Mutations in a nanobody modelled against a ParE toxin

The target was the ParE toxin of the type II toxin-antitoxin system parDE from Flavobacterium.

Target sequence: MKYEIIYLPLVYEDIKETNDFYNSRVKGLGKEFVASVKHEFKTILQNTLLFEIKYKNTRIAYTKRFPFGIHFEIQENTNRIVVKGVYHTSRNSEIWYER

Starting nanobody, numbered sequentially rather than by an antibody scheme: QVQLQESGGGLVQAGGSLRLSCAASERIIRYYPMGWFRQAPGREREFLAQIRRSGTRAYYAESVKDRTTISRDNAKNTVYLEMNNLNADDTGIYFCAAAPFSGWSKVEDVEYWGQGTQVTVSS

Modelled complex:
């Protein structure tokens, strides 16, 4: 069985905001950030149950080079991984519950 | 050069409203979430509100969320704070702030500060 990844609408803004900021600091750094996020999506797909639930059926996978967590839920009834947010690890956890 | 500059402070009657503006550099408007803090006399600087760079979502301190609105007009390089039903506890210096990545609420997260604008609430 294979999961389909789907993204809540604000996730695209999470990634774009961060990509654009990193590119504004160092040319090409945003592309490296996006590649790191894509690598973690692959890790999630291959190892979905290795990430324990942290809150509200949500699991967190951390990018290796960048200080970000990918917040996702596994929906068994539809075989979907729902990405809920990509947040900087030092930010206030209150924004986690708005999704 | 000044990166953030607040305006619109002054004397306000209790029960009234304030509307503050923060003029920001084009670079800050383009890349940063922005927000507002305030500092009452003898107290620490406290978070009030933050808005994403796109303007699509705002975050508020619980103590003020029912009477506060943050907004931004990126074409005018300006962020606004409106607050209604003012009382004496709202007296203080109001600061515009910018920091990368949404979700900050701590003074140490802030990269750029404005110089502040005084708001004084009288009865």
């Amino acid at each position: 069985m294979k999961y389909e990844i789907i993204y809540l609408p604000l996730v695209y803004e999470d990634i774009k905001e961060t990509n654009d900021f990193y590119n504004s600091r160092v040319k090409g750094l945003g592309k490296e950030f996006v590649a790191s996020v894509k690598h973690e999506f692959k890790t999630i797909l291959q190892n979905t149950l290795l990430f324990e639930i942290k809150y509200k059926n949500t699991r967190i996978a951390y990018t290796k080079r960048f200080p970000f967590g990918i917040h996702f839920e596994i929906q068994e009834n539809t075989n979907r991984i729902v990405v809920k947010g990509v947040y900087h690890t030092s930010r206030n956890s209150e924004i986690w519950y708005e999704r | 050069q000044v990166q953030l500059q607040e305006s619109g402070g002054g004397l306000v009657q209790a029960g009234g409203s304030l509307r503050l503006s923060c003029a920001a550099s084009e670079r800050i408007i383009r890349y940063y979430p922005m927000g507002w803090f305030r500092q009452a006399p003898g107290r620490e600087r406290e978070f009030l509100a933050q808005i994403r760079r796109s303007g699509t979502r705002a975050y508020y301190a619980e103590s003020v969320k029912d009477r506060t609105t943050i907004s931004r007009d990126n074409a005018k390089n300006t962020v606004y704070l409106e607050m209604n039903n003012l009382n004496a506890d709202d007296t203080g210096i109001y600061f515009c702030a910018a920091a990368p990545f949404s979700g900050w609420s701590k003074v140490e997260d802030v990269e750029y500060w404005g110089q502040g604008t005084q708001v004084t609430v009288s009865s």

All structures and effects on binding were computed, and none was measured.

In trial 1, the predicted consequence of Y31N/S54K was weaker binding than that of the starting design, the first incumbent. Y31 in CDR1 had rested against the target's helical D20 and S24, whereas the smaller asparagine found no stable partner. S54 in CDR2 had hydrogen-bonded to target E13, which lysine only grazed despite its complementary charge. Binder P33 also lost contact with target E17, and binder F101 its backbone hydrogen bond to target R91.

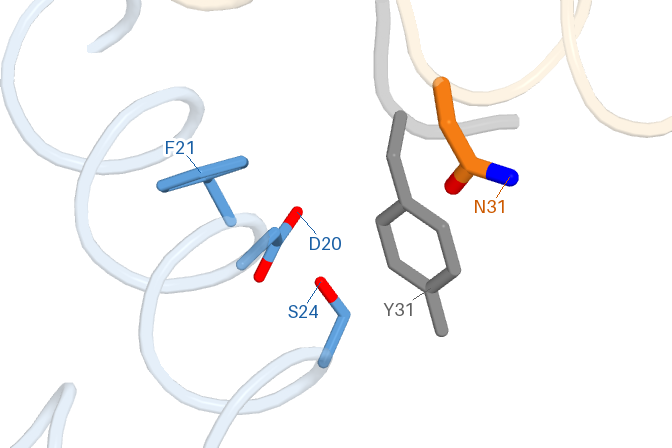
Y31N near target D20, F21 and S24, with the old side chain gray, the new one orange and target residues blue. Throughout, dashed lines are the polar contacts of just the one model drawn; the discussion ignores those that don't recur across predictions.

In trial 2, the binder bearing Y32W/T56D/F101M was predicted to engage the target far less tightly than the incumbent, and could not be placed reliably. Y32 had touched target F21 and hydrogen-bonded to R25, while F101 in CDR3 had lain among target T18, F21, Y22, F68, H88 and R91. T56 had hydrogen-bonded to target E13, so an aspartate there may have been repelled, although any of the mutations could have been responsible.

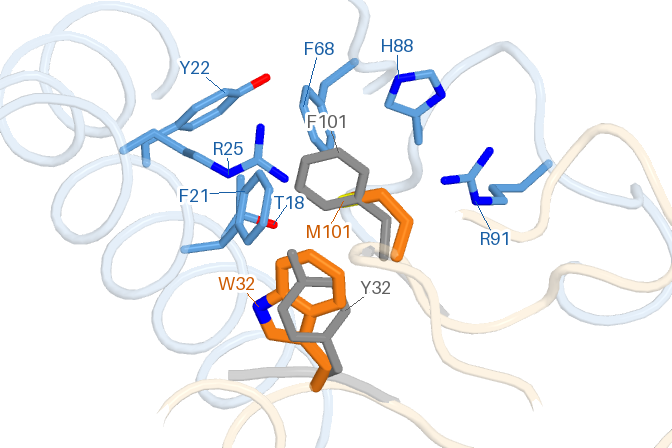
F101M and Y32W laid onto the earlier design's pose, with target F21, Y22, R25 and F68.

In trial 3, incorporating Y31A/S102T reduced predicted affinity. Alanine, like asparagine before it, gave up the contacts of Y31 with target D20 and S24. In CDR3, S102 had hydrogen-bonded to target E17, but the branched threonine only brushed that residue and its neighbours. Both replacements of Y31 so far had also come with loss of the contact between binder P33 and target E17, suggesting that the ring helped seat CDR1.

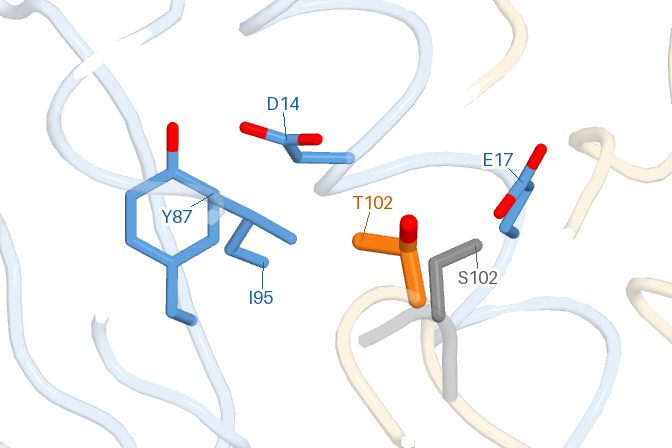
S102T with target D14, E17, Y87 and I95.

In trial 4, the prediction for Y59F/W104F was, in a word, better, and this variant became the incumbent. Y59 in CDR2 had touched target I95, and phenylalanine extended that contact to N92 and E94. In CDR3, W104 had leaned on target R91, which the smaller F104 scarcely reached. Removing the hydroxyl at 59 plausibly let the ring settle against the target's C-terminal segment, but the two mutations were not tested separately.

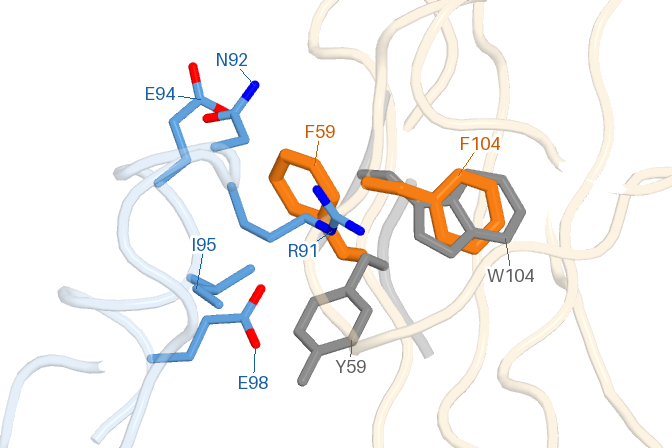
Y59F and W104F with target R91, N92, E94 and I95.

In trial 5, Y32N/R52G was predicted to weaken binding greatly, and no dependable complex emerged. R52 in CDR2 had formed salt bridges with target E13 and D14, which glycine could not replace. Asparagine at 32 lacked the ring that had met target F21 and was probably too short to reach R25.

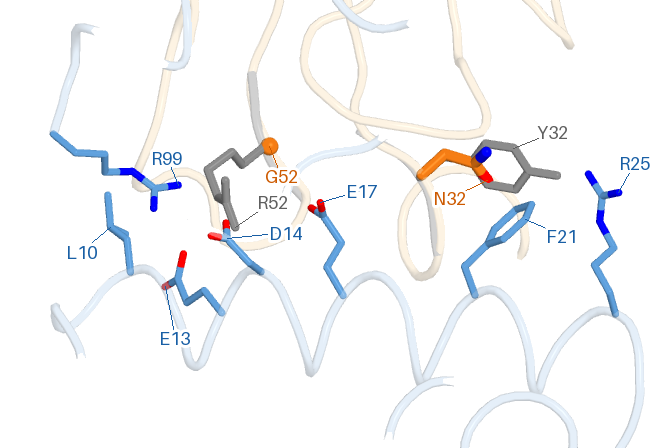
R52G and Y32N laid onto the earlier design's pose, with target E13, D14, F21 and R25.

In trial 6, the nanobody carrying Y31K/R53Y/D109Y was expected to bind much less tightly than the incumbent, and its position was uncertain. In the incumbent, R53 in CDR2 had formed a salt bridge with target D20, and D109 in CDR3 another with target R91. Neutral tyrosines could supply neither, and the ring at 31 was removed as well.

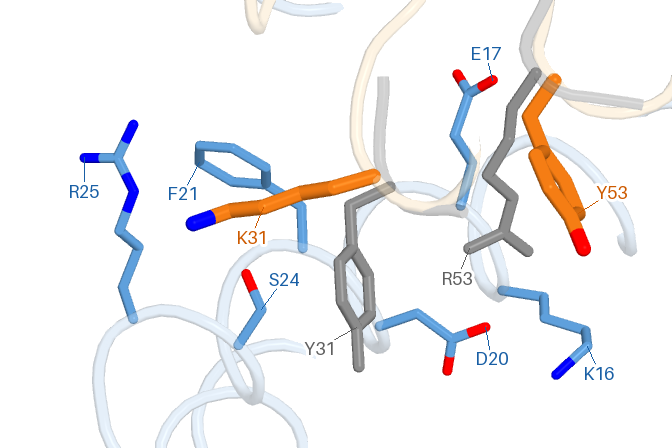
R53Y and Y31K laid onto the earlier design's pose, with target E17, D20, F21 and S24.

In trial 7, introducing S54N/P100I/S102Q sharply lowered predicted affinity and left the binding mode unresolved. P100 in CDR3 had rested on target F21, with a backbone hydrogen bond to R91, and isoleucine may have loosened that part of the loop. The longer amides might also have fitted poorly where the two serines had bonded to target E13 and E17.

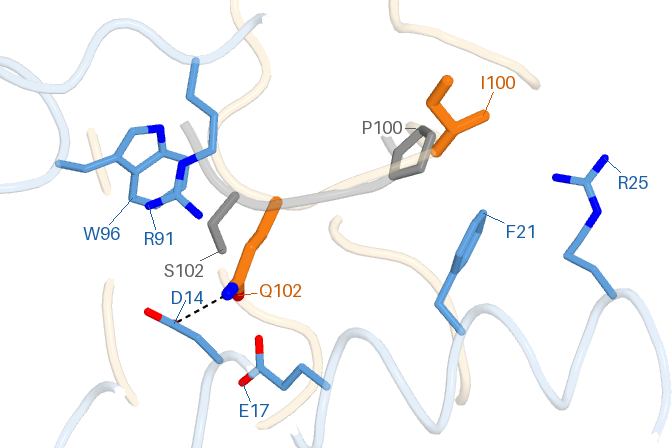
S102Q and P100I with target E17, F21, R25 and R91.

In trial 8, the computed verdict on R30K/F59Y/S105T/K106R was worse. Restoring tyrosine at 59 kept the contact with target I95 and added E98 but lost N92 and E94, consistent with a preference for phenylalanine. T105 retained the serine's hydrogen bond to target N92, and position 30 had no lasting partner before or after. R106 gained a hydrogen bond to the backbone of target S90, but brought its charge close to target R91.

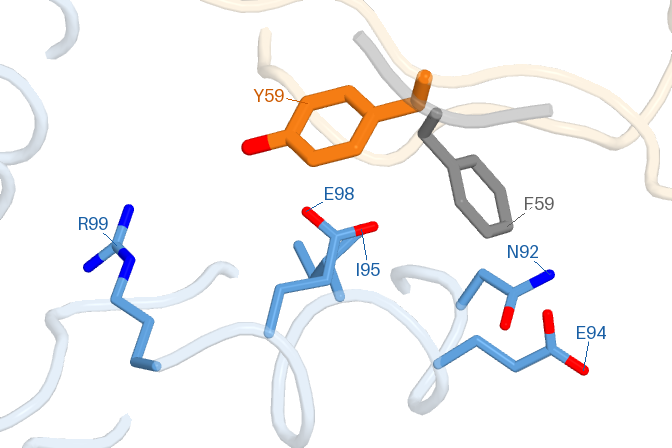
F59Y with target N92, E94, I95 and E98.

In trial 9, the modelled effect of I28T/A99L/F104W/S105D was much weaker binding, without a trustworthy placement. Binder I28 and A99 had made no consistent target contact, and tryptophan at 104 had been tolerated in the starting design. Aspartate might have disturbed the hydrogen bond from S105 to target N92, or leucine crowded the base of CDR3, but the contacts did not settle the cause.

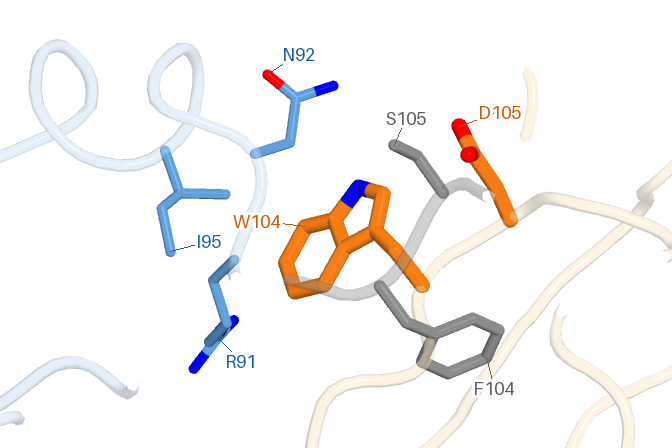
F104W and S105D with target R91, N92 and I95.

In trial 10, the binder with R52T/S102Q/G103D was predicted to hold the target far more loosely than the incumbent, with no well-defined complex. Threonine removed the positive charge facing target E13 and D14, and glutamine again replaced the compact S102. G103 had shared a backbone hydrogen bond with target N92, an approach that may have left little room for a side chain.

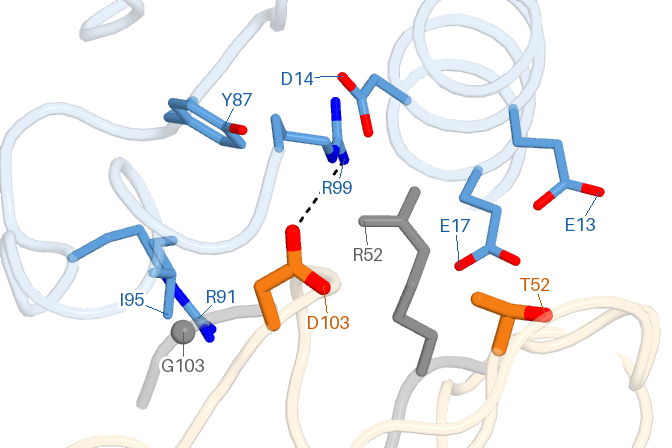
R52T and G103D with target E13, D14, R91 and I95.

In trial 11, incorporating R53Q/A58T/F101P/S105T raised predicted affinity, making this variant the incumbent. Q53 still touched target E17 but lost the salt bridge to D20, along with the arginine's proximity to the like-charged K16. Of the broad F101 site, P101 kept target T18 and F21. T105 preserved the hydrogen bond to target N92 and reached I95, while T58 had no regular partner where alanine had grazed target E98.

Elsewhere, binder R57 gained salt bridges to target E13 and D14 and binder Y31 reached target F21, although binder T56 and S102 lost their hydrogen bonds to target E13 and E17. The mutated residues' own contacts did not explain the gain. One possibility was that consecutive prolines at 100 and 101 stiffened CDR3 and allowed the other loops to sit more favorably.

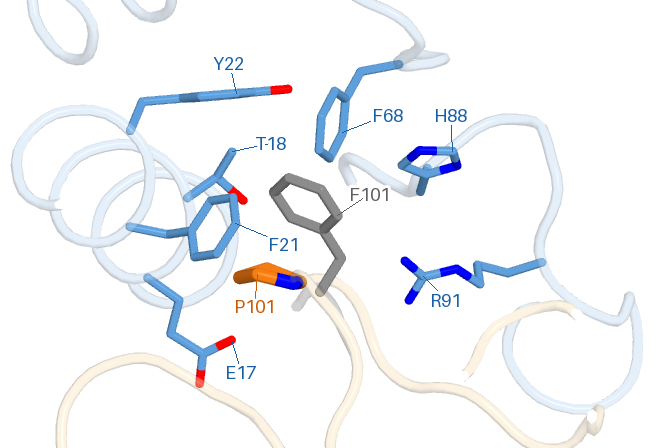
F101P with target T18, F21, Y22, F68, H88 and R91.

In trial 12, the prediction for Q53R/T56R/K106R came out better, and all three mutations were carried forward. R53 recovered its salt bridge to target D20. T56 had no longer held a stable contact, whereas R56 lay along target L10 and formed a salt bridge with E13, a pairing that binder R57 relinquished. K106 had only skimmed the target loop, but R106 hydrogen-bonded to its S90 backbone and touched N92.

Binder R52 also gained a salt bridge to target E98, and binder P33 regained target E17. The arginines in CDR2 appeared well suited to the acidic helix face. K106R had also been part of the unfavorable trial 8, so its own contribution remained uncertain.

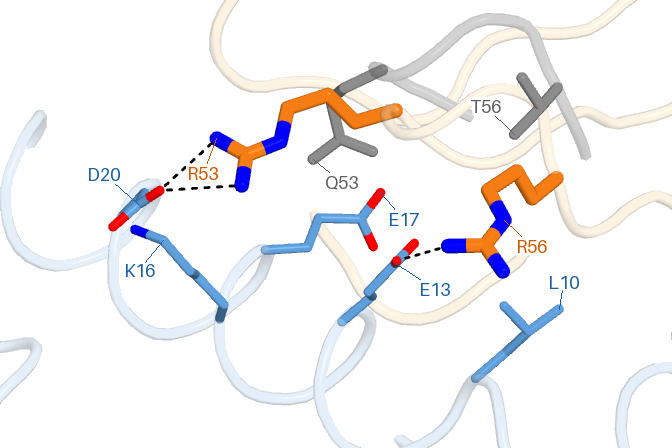
Q53R and T56R with target L10, E13, E17 and D20.

In trial 13, S54N/P101L/F104H/R106T resulted in much weaker predicted binding, and the model found no convincing arrangement. Leucine removed the proline's backbone constraint beside target E17, T18 and F21. The hydrogen bonds from S54 to target E13 and from R106 to target S90 were also at risk, while F104 had offered little direct contact to lose.

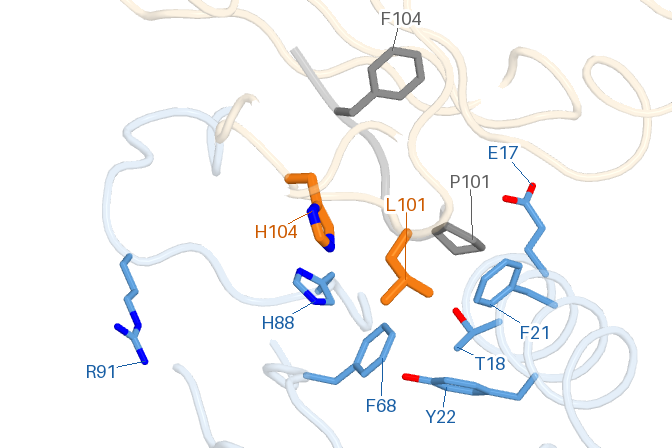
P101L and F104H with target E17, T18, F21 and R91.

In trial 14, the variant bearing Y32W/R53E/S102L/R106K was expected to engage far less tightly than the incumbent and could not be positioned with certainty. Glutamate at 53 would have faced the like-charged target E17 and D20. S102 had by then nestled against target Y87 and hydrogen-bonded to the H88 backbone, a role poorly suited to bulky, nonpolar leucine. The hydroxyl of Y32 that bonded to target R25 was removed too, and R106 reverted to lysine.

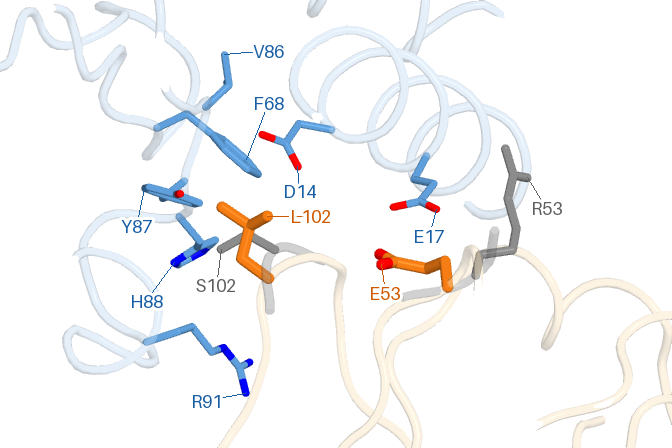
S102L and R53E with target E17, Y87, H88 and R91.

In trial 15, introducing R53Q/R56T/P101F greatly reduced predicted affinity. Q53 gave up the salt bridge to target D20, and T56 traded its predecessor's salt bridge with target E13 for a hydrogen bond. F101 again reached target Y22, F68 and H88, yet binder R52 lost target E98 and binder T58 lost a backbone hydrogen bond to target R99. Since Q53 and T56 had both been present in the favorable trial 11, the result suggested that proline suited 101 in this background better than the larger ring, although no variant isolated it.

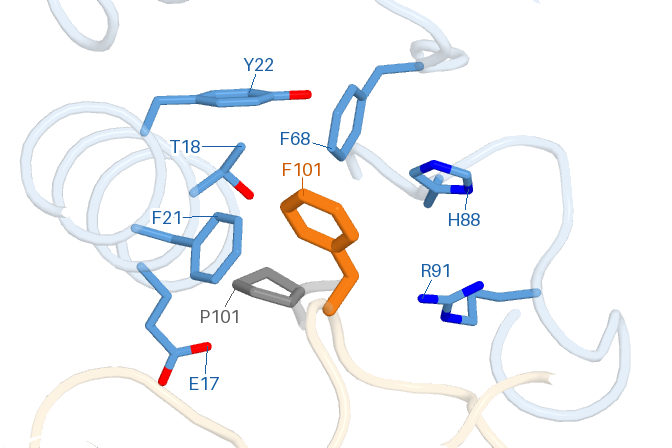
P101F with target T18, F21, Y22, F68 and H88.

In trial 16, the modelled outcome of R56L/F104Y was, in short, worse. Leucine kept the contact with target L10 but could not pair with E13, and Y104 met target H88 where phenylalanine had only brushed R91 and I95. The nanobody shifted on the target, and its R52 exchanged salt bridges with target D14 and E98 for contact with E17. The loss of charge pairing in CDR2 offered a plausible explanation.

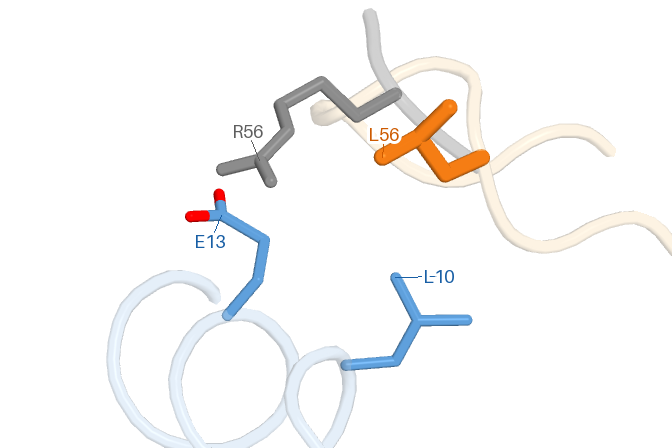
R56L with target L10 and E13.

The best design overall was that of trial 12, which carried T56R/A58T/Y59F/F101P/W104F/S105T/K106R relative to the start. It was predicted to bind far better than the starting nanobody, through a confidently modelled interface.

Final sequence: QVQLQESGGGLVQAGGSLRLSCAASERIIRYYPMGWFRQAPGREREFLAQIRRSGRRTFYAESVKDRTTISRDNAKNTVYLEMNNLNADDTGIYFCAAAPPSGFTRVEDVEYWGQGTQVTVSS

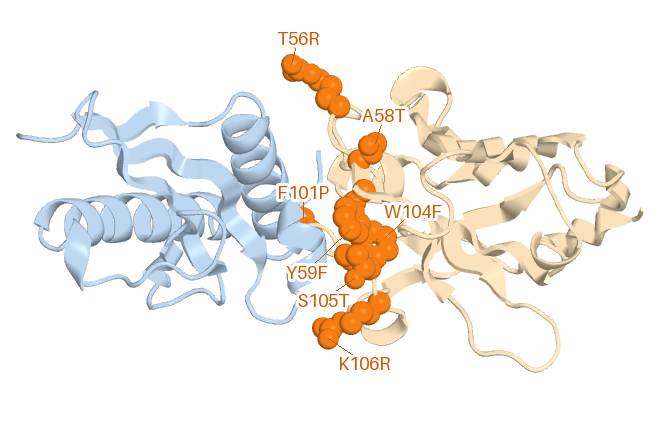
The whole final complex, with the target pale blue, the binder pale orange and side chains that differ from the start as orange spheres.

Because every trial combined mutations, the preferences at single positions were inferences. The predictions favored an arginine-rich CDR2, with R52, R53, R56 and R57 facing the target's acidic E13, D14, E17, D20 and E98, and a small hydrogen-bonding S54 beside target E13. They also favored tyrosines at binder 31 and 32 around target F21, and phenylalanine at 59 against target E94, I95 and Y97. In CDR3 they favored prolines at 100 and 101 against target F21, compact S102 and G103 beside target R91, and T105 and R106 along target S90, N92 and I95. Acidic D109 and E111 of the binder complemented target R91 and R25.

Predicted binding suffered in variants that put acidic residues opposite the acidic helix, removed R52, replaced either CDR1 tyrosine or enlarged positions 54, 102 or 103. Extensive contact from one large side chain, as with F101, did not guarantee a better prediction than a compact residue accompanied by good charge pairing across the interface.